# Mutating an antibody Fv against a Strongylus vulgaris protein

The target was the nucleotide-diphospho-sugar transferase domain-containing protein of Strongylus vulgaris.

Target sequence: MSSESFKATVNSLPPNEEAFVLILNSHALNMTLNWLCNTEGLEGVHNKSLVVTLDKKAADILRELWPNVRQLNWLVPALEQPFNYGDGPYQLFYLFRANLARSLLASGRSFWMIQQVQFR

Starting Fv: VH: QVQLQQPGAELVRPGASVKLSCKASGYTFTGYQINWFKQRPDQGLEWIGRINLSTGSTHYNQKFKDKAILTVDRSSSTAYMQLSSLTSEDSAVYYCTRSESPSSNGPRKDYWGQGTSVTVSS VL: DVVMTQTPLSLPVSLGDQASISCRSSQTNDDELLELLRHWYLQKPGQSPKLLIYKLSERASGVPDRFSGSGSGTDFTLKISRVEAEDLGVYFCSQRHDGDRTFGGGTKLEIK

The predicted pose of the binder on its target:
């Protein structure tokens, strides 16, 4: 992910509003699709939402179904597979999530991390 | 209603450049992307690239990265595609298009411009 | 790269006939989620393409129910139960892959 692409996308979010940030791969896609469907009628929610897709399949499906929701494609091949609480890919996901949060804060953006995947 | 307005035809000389416009109109102009497609008479549609109208961010099909430049003028709600170093292979109809997300109560809509026919001839 | 292969290239019909057009995606993934990325379009003479079917089998706005889509795996099909004069034109299948839609070469539906 280029720094310029990240900044352009984040800076396009409404100013002075907290963003809703969802991180997913294709194996967690159904929960994100349900969230987007259930929040579609809530004024302003999609406009301040940012989906961060970890694989190409999730990226393609979300661009197909929700082309107007902002998307960052941050491909992480080790996170394409399902993972369990406490395994190596789970540790990598937490590191990725922390780095994303740091980058959002460095850009001056307040946010909520929405996508809570139930771990096994 | 969202409409995408394109000029009907452009006649250009080989080696020249042309700048094709796609003017968006309707209540909502923000937060969406415009995609461009090429269609030659005896061939199908090819995706050229897309531009985000809010940020100006672009993504190109590798085949077209040295042929096309996508830009936006936010003040006029117009997306542009400049085609350079034109040859007969660039003679085609060029479409701009936008998709809306399905609503909970309705099926998906696509919006397509009427297309600009570009003819490259001496 | 993904290649979309349509058959037949030309389909002559009489009005009222049933028509069937097939498409095969070169993407050899058996994930059912990929079916969500599959579409059918109709382009009438002198017009831009119009979306008929998305998500494999869902009809777009204003599309009559004589049009139906189905499929599994790499193969998907458009059926028209009774062809009307307004249905004539070129049909394209497509699939989103790595950016945007990749289209098939088209099937011309025309009168015998």
């Amino acid at each position: 992910m280029s720094s310029e692409s990240f900044k352009a996308t984040v800076n396009s979010l409404p100013p002075n509003e907290e963003a809703f940030v969802l991180i997913l791969n294709s194996h967690a896609l159904n929960m994100t699709l349900n969230w987007l469907c259930n929040t579609e009628g809530l004024e302003g929610v999609h406009n301040k939402s940012l989906v961060v897709t970890l694989d190409k399949k999730a990226a393609d499906i979300l661009r197909e179904l929700w082309p107007n929701v902002r998307q960052l494609n941050w491909l992480v091949p080790a996170l394409e597979q399902p993972f369990n609480y406490g395994d190596g890919p789970y540790q990598l996901f937490y590191l990725f999530r922390a780095n994303l949060a740091r980058s959002l804060l460095a850009s001056g953006r307040s946010f909520w991390m929405i996508q809570q995947v139930q771990f096994r | 209603q969202v409409q995408l307005q394109q000029p009907g035809a452009e006649l250009v000389r080989p080696g020249a450049s042309v700048k094709l416009s796609c003017k968006a109109s309707g209540y909502t102009f923000t937060g969406y992307q415009i995609n461009w497609f090429k269609q030659r008479p005896d061939q199908g549609l090819e995706w050229i690239g897309r531009i985000n109208l809010s940020t100006g961010s672009t993504h190109y099909n590798q085949k077209f990265k040295d042929k096309a430049i996508l830009t936006v003028d936010r003040s006029s709600s117009t997306a542009y595609m400049q085609l350079s170093s034109l040859t007969s292979e660039d003679s085609a109809v060029y479409y701009c298009t936008r998709s809306e997300s399905p609503s909970s109560n309705g099926p998906r809509k696509d919006y397509w411009g009427q297309g600009t026919s570009v003819t490259v001839s001496s | 790269d993904v290649v979309m292969t349509q058959t037949p290239l030309s389909l002559p019909v009489s009005l009222g006939d049933q028509a069937s057009i097939s498409c095969r995606s070169s993407q050899t993934n058996d994930d059912e989620l990929l079916e969500l990325l599959r579409h059918w379009y109709l382009q009438k003479p002198g017009q831009s393409p119009k979306l008929l079917i998305y998500k494999l089998s869902e009809r777009a706005s204003g599309v009559p129910d004589r049009f139906s889509g189905s499929g599994s795996g790499t193969d998907f099909t458009l059926k028209i139960s009774r062809v009307e004069a307004e249905d004539l034109g070129v049909y394209f299948c497509s699939q989103r892959h790595d950016g945007d839609r990749t289209f098939g070469g088209g099937t011309k539906l025309e009168i015998k």

Every structure and binding outcome here was predicted by computer, and none was measured.

## The CDR3 loops and their neighbours

The first candidate put asparagine in place of H:Ser103 and leucine in place of H:Ser104 (H: and L: mark the sequentially numbered heavy and light chains; target residues have no prefix). H:Ser103 had grazed Glu40, and the H:Ser104 backbone had hydrogen-bonded to it. The modelled interaction got weaker. No reliable pose emerged to explain why, and the starting Fv remained the baseline.

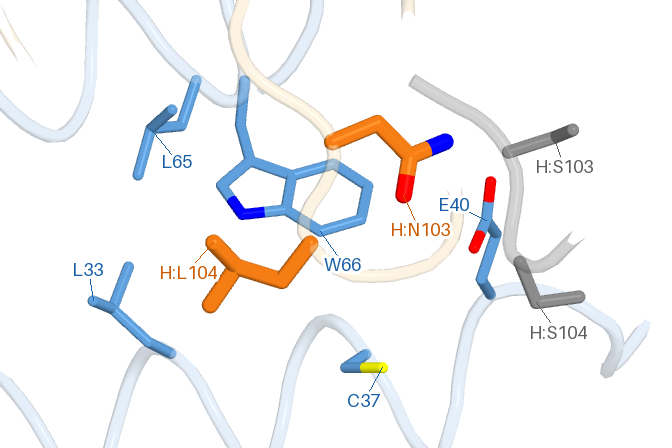
Asparagine at H:103 and leucine at H:104, overlaid on the earlier pose near Glu40, with old side chains gray, new ones orange and target residues blue. Throughout, dashed lines are the polar contacts of just the one model drawn; the text goes by what most predictions agree on, which may be fewer bonds.

Next came aspartate in place of H:Ser101, which had skimmed Leu65 through Asn68, and alanine in place of L:Leu37, which had rested against Asp60, Ile61 and Glu64. This candidate was predicted to bind more weakly. Losing the leucine's packing may have mattered, but the pose was too uncertain to tell.

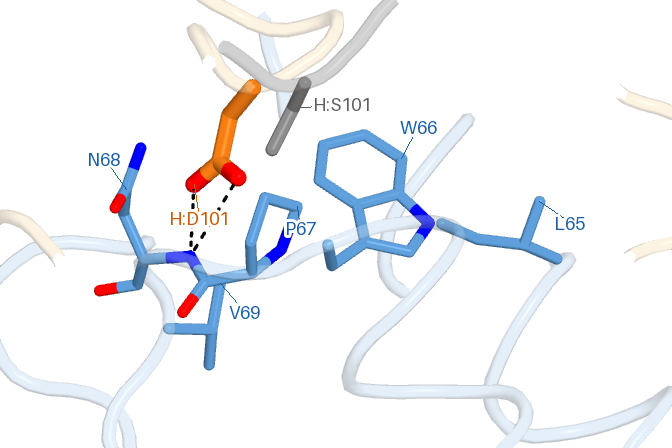
Aspartate in place of H:Ser101, beside Trp66, Pro67 and Asn68.

Arginine in place of H:Ser104 was combined with isoleucine in place of L:Leu33 and threonine in place of L:Gly99. The originals had, respectively, bonded to Glu40, leaned on Ile61, and brushed Asp60 and Arg63. Predicted binding weakened, again without a dependable structure to interpret.

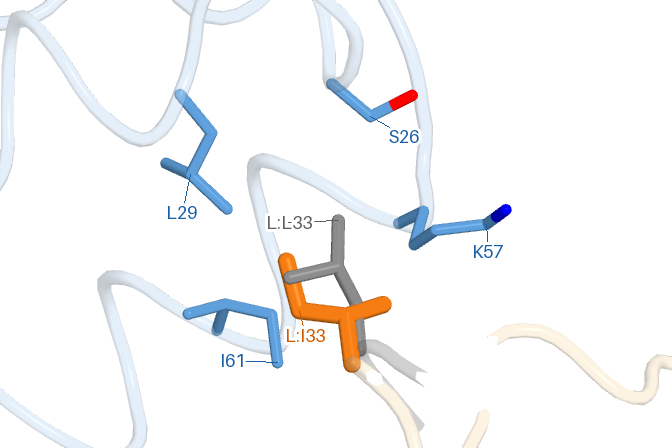
Isoleucine in place of L:Leu33, near Leu29, Lys57 and Ile61.

Another candidate had serine in place of H:Gly31, which had grazed Asn68, and valine in place of L:Arg96, which had lain against Asp60, Arg63 and Glu64, salt-bridging the last. The modelled interaction became far stronger, making this the baseline. Valine still packed against Asp60 and Glu64, the serine only brushed the target, and H:Ser101 gained a hydrogen bond to the Asn68 backbone. Removing a bulky positive group beside Arg63 may have let the Fv settle better, outweighing the lost salt bridge.

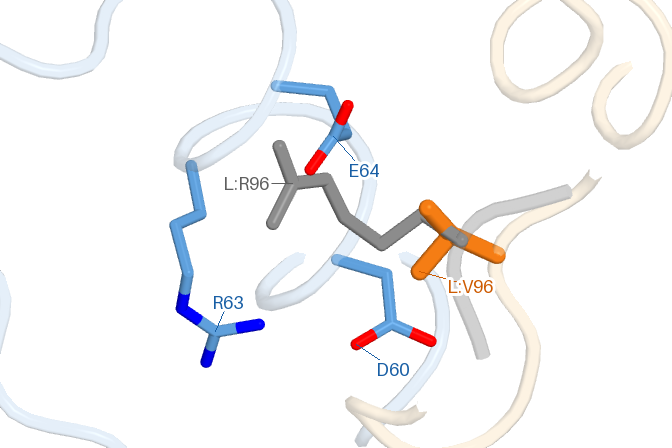
Valine in place of L:Arg96, with Asp60, Arg63 and Glu64.

## Around Pro67 and Asn68

Leucine was tried in place of H:Glu100, which had made only glancing contact with Pro67 and Asn68. Predicted binding hardly moved, so the baseline stood. Leucine also stayed peripheral, and new hydrogen bonds elsewhere, to Glu40 and Leu65, perhaps offset contacts lost by H:Ser101.

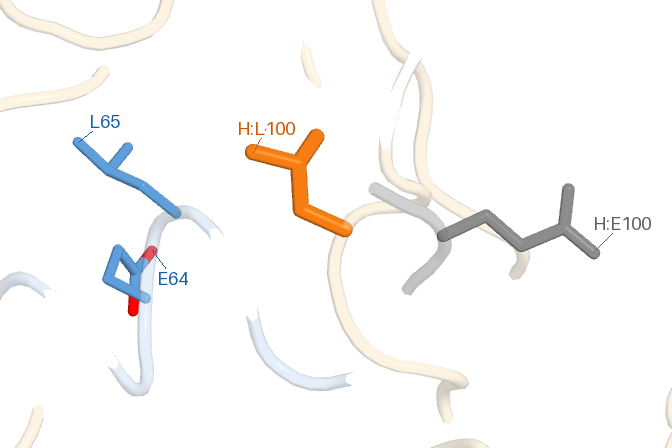
Leucine in place of H:Glu100 near Glu64 and Leu65, with the old binder overlaid on the new pose.

Glycine in place of H:Ser31, which had brushed Asn68 and Arg70, restored the starting residue. The modelled interaction was essentially unchanged, and serine stayed. Glycine made similarly faint contacts, so the earlier large gain evidently came from valine at L:96.

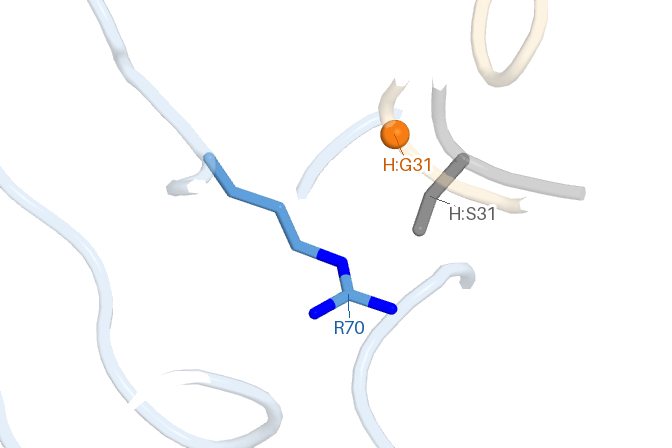
Glycine in place of H:Ser31, near Arg70.

The next mutations were tyrosine in place of H:Ser101, glycine in place of H:Ser103 and serine in place of L:Gly99. H:Ser101 had touched Trp66 and hydrogen-bonded to Asn68, H:Ser103 had grazed Glu40, and the L:Gly99 backbone had bonded to Asp60. Binding was predicted to be weaker. Tyrosine lay against Leu65 and Pro67 without the Asn68 bonds, a loss that an added bond from L:Ser99 to Asp60 may not have repaid.

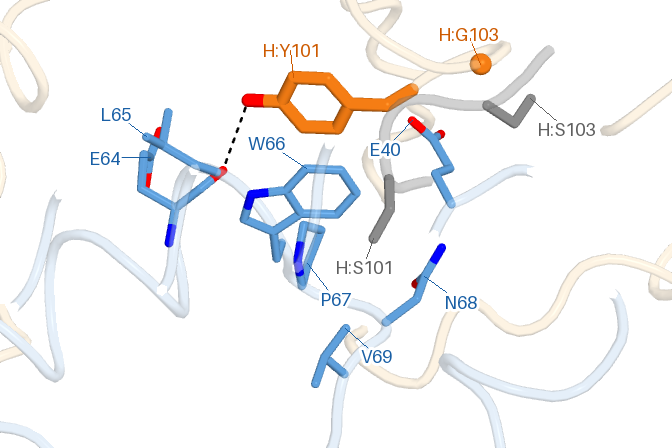
Tyrosine at H:101 and glycine at H:103, with Glu40, Leu65, Pro67 and Asn68.

Alanine in place of H:Pro102, which had packed against Trp66, accompanied tyrosine in place of H:Ser104 and alanine in place of L:Gly99, whose backbones had bonded to Glu40 and Asp60 respectively. The modelled interaction weakened. Both backbone bonds survived and tyrosine added packing against Glu40, but H:Ser101 lost some Asn68 contacts, suggesting a disturbed loop. No single mutation could be blamed.

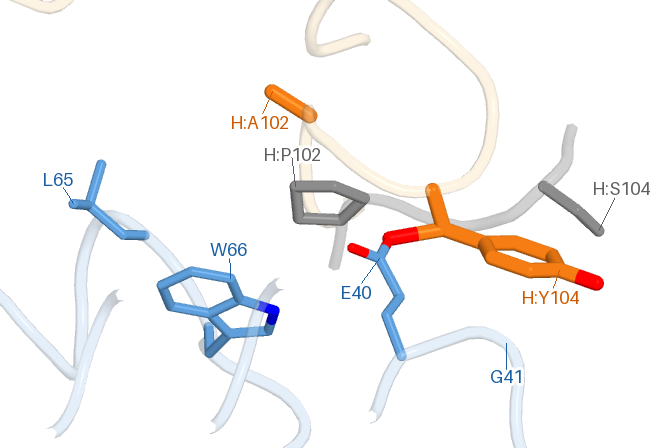
Alanine at H:102 and tyrosine at H:104, near Glu40 and Trp66.

## The heavy-chain edge near Thr9 and Arg70

Asparagine went in place of H:Thr55, which had sat against Ala8. This candidate was predicted to bind more tightly and became the baseline. Asparagine met Ser5 and hydrogen-bonded to Thr9, while H:Thr30 gained a bond to Asn68 and H:Tyr32 paired backbones with Pro67. The amide probably suited this hydroxyl-bearing helix face.

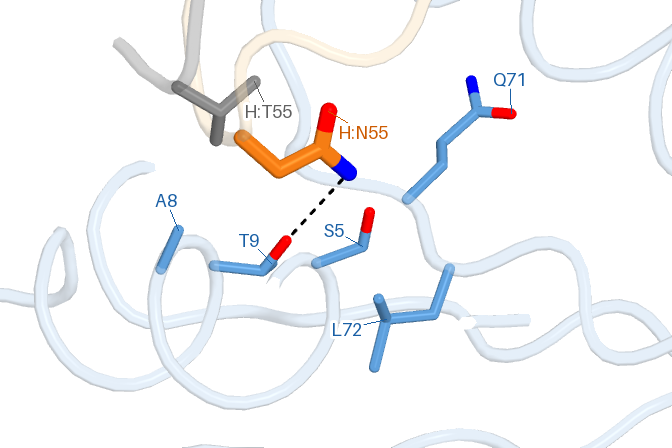
Asparagine in place of H:Thr55, with Ser5, Ala8 and Thr9.

Aspartate in place of H:Ser31 changed a residue that now rested on Pro67. The result was weaker predicted binding. Aspartate formed a salt bridge with Arg70, but the Pro67 packing and the bond from H:Thr30 to Asn68 disappeared. The charge pair may have drawn the loop out of a better position.

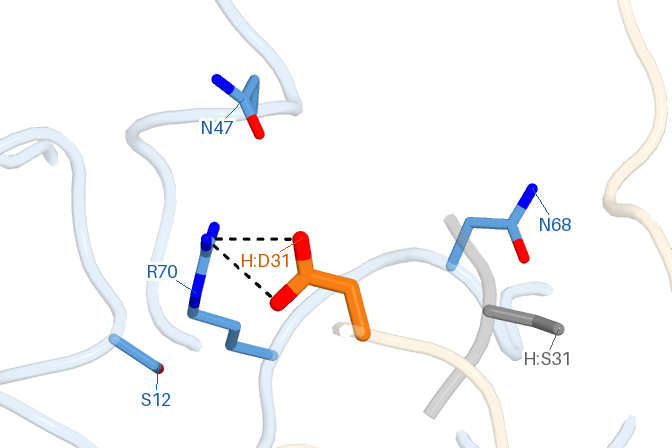
Aspartate in place of H:Ser31 near Asn68 and Arg70, with the old binder overlaid on the new pose.

## From the Asp60 helix to the following loop

Tryptophan in place of H:Ser101 altered only the serine that touched Trp66 and bonded to Asn68. The modelled interaction got far weaker. Tryptophan packed against Leu65 and Pro67 and bonded to the Leu65 backbone, but the serine's Asn68 bonds went, as did CDR-H1 contacts with Pro67 and Asn68. As with tyrosine, the ring was probably too bulky for a close fit.

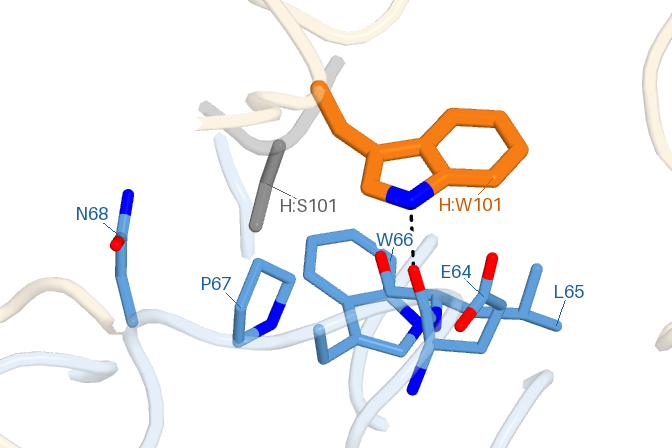
Tryptophan in place of H:Ser101, beside Leu65, Pro67 and Asn68.

A light-chain candidate carried isoleucine in place of L:Leu36, glutamate in place of L:Val96 and lysine in place of L:Asp98. The leucine had covered Ile61 and Leu65, the valine had met Asp60, and the aspartate had touched Lys56 while its backbone bonded to Asp60. Predicted binding fell sharply, and no trustworthy pose was found. Repulsion was a plausible cause, with glutamate near Asp60 and Glu64 and lysine near Lys56.

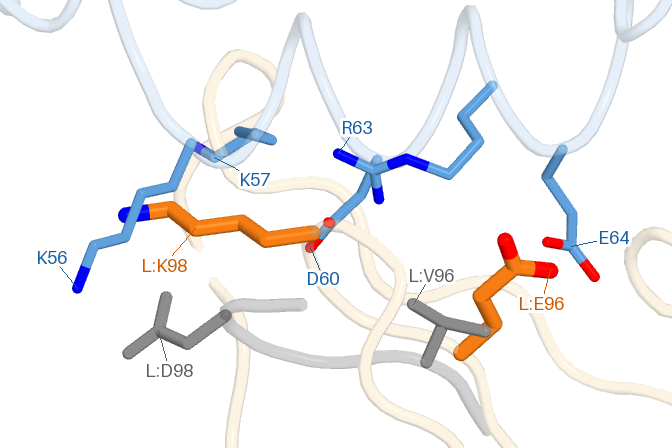
Glutamate at L:96 and lysine at L:98, overlaid on the earlier pose near Lys56, Asp60 and Glu64.

Then came asparagine in place of H:Tyr32, isoleucine in place of H:Ser54 and proline in place of H:Ser101. The tyrosine had contacted Pro67 through Arg70, H:Ser54 had skimmed Arg70 and the Thr9 helix, and H:Ser101 had held Trp66 and Asn68. The modelled interaction strengthened, and all three entered the baseline. Asparagine kept the backbone pairing with Pro67 and added bonds to the Pro67 and Asn68 backbones. Isoleucine lay against Arg70, and proline fitted along Trp66, Pro67 and Asn68. A closer match to this loop seemed likely, though the contributions were not separated.

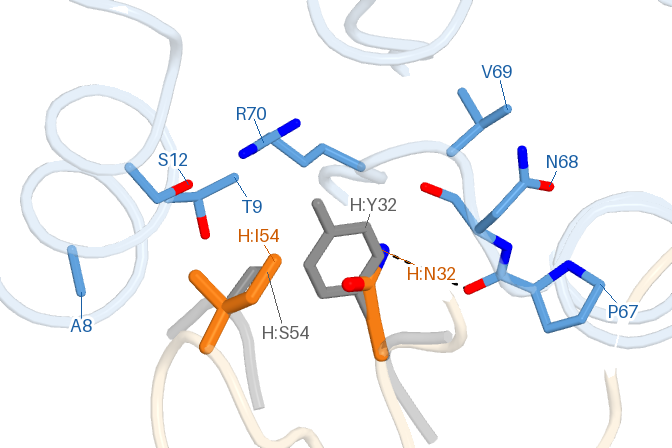
Asparagine at H:32 and isoleucine at H:54, with Pro67, Asn68 and Arg70.

Alanine in place of H:Pro102 was now tried alone, where proline only grazed Glu40, Leu65 and Trp66. Predicted binding held level, and proline was retained. Alanine merely brushed Trp66, suggesting that the ring contributed little on this baseline.

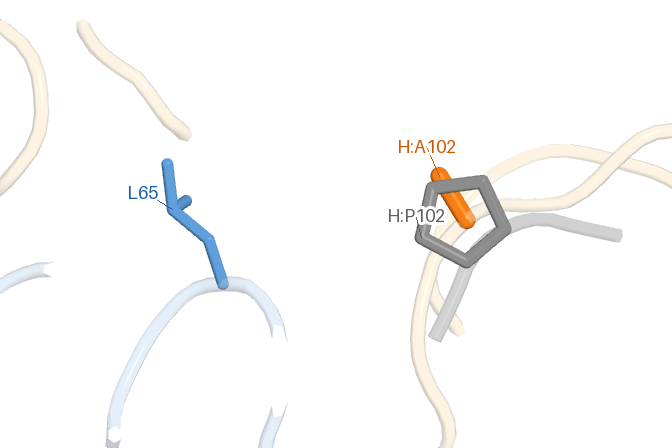
Alanine in place of H:Pro102, near Leu65.

## Around Lys57 and Arg63

Tyrosines went in place of L:Asp31, which had salt-bridged Lys57, and L:Leu33, which had touched Ser26, Leu29 and Lys57. The candidate was predicted to bind about as tightly and was not adopted. L:Tyr31 found no lasting contact, whereas L:Tyr33 spread over Leu29, Asn30, Lys57 and Ile61, possibly compensating for the lost salt bridge.

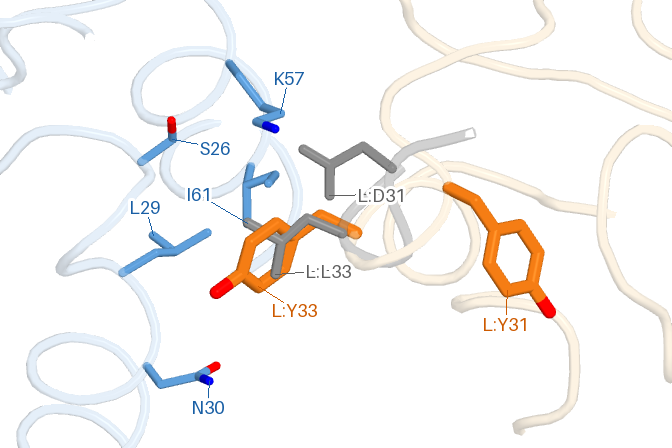
Tyrosines at L:31 and L:33, with Leu29, Asn30, Lys57 and Ile61.

Glutamate was put in place of H:Gln33, which had packed against Arg63 and bonded to its backbone. The modelled interaction stayed much the same, so glutamine remained. Glutamate kept the packing and exchanged the hydrogen bond for a salt bridge, apparently an even trade.

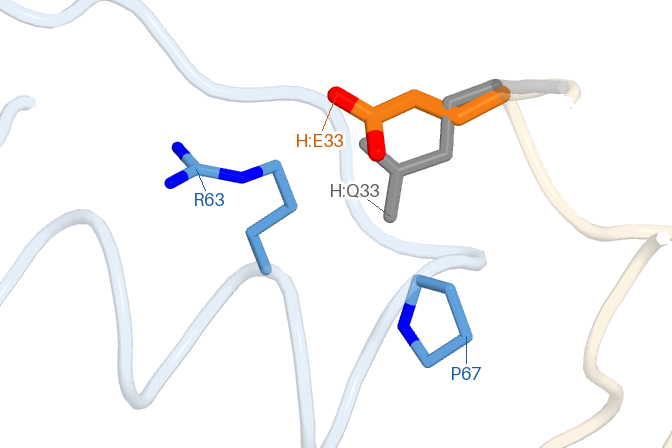
Glutamate in place of H:Gln33, with Arg63 and Pro67.

## The whole interface

The best design carried H:Ser31, H:Asn32, H:Ile54, H:Asn55, H:Pro101 and L:Val96, and was predicted to bind far more tightly than the starting Fv.

Final Fv: VH: QVQLQQPGAELVRPGASVKLSCKASGYTFTSNQINWFKQRPDQGLEWIGRINLINGSTHYNQKFKDKAILTVDRSSSTAYMQLSSLTSEDSAVYYCTRSEPPSSNGPRKDYWGQGTSVTVSS VL: DVVMTQTPLSLPVSLGDQASISCRSSQTNDDELLELLRHWYLQKPGQSPKLLIYKLSERASGVPDRFSGSGSGTDFTLKISRVEAEDLGVYFCSQVHDGDRTFGGGTKLEIK

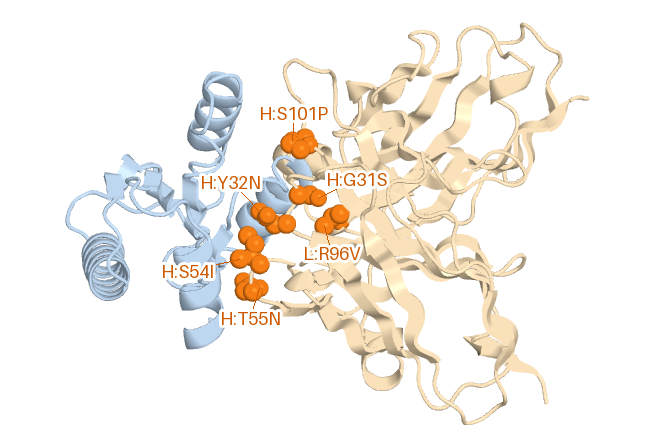
The final complex, with the target pale blue, the binder pale orange and side chains changed from the start as orange spheres.

Along the Asp60 helix, the predictions favored a compact, uncharged valine at L:96. Around it, leucines at L:36 and L:37 covered Ile61, while L:His39, L:Arg101 and H:Arg108 engaged Glu64, although none of these was tested alone. At the Trp66 to Arg70 loop, they favored a small residue at H:101, best as proline together with asparagine at H:32 and isoleucine at H:54. Facing Ser5 and Thr9, they preferred an amide at H:55.

The predictions argued against aromatic bulk at H:101, aspartate at H:31 and probably either charge at L:96. New salt bridges to Arg63 or Arg70 brought no predicted gain, so close fit and hydrogen bonding looked more useful here than added charge.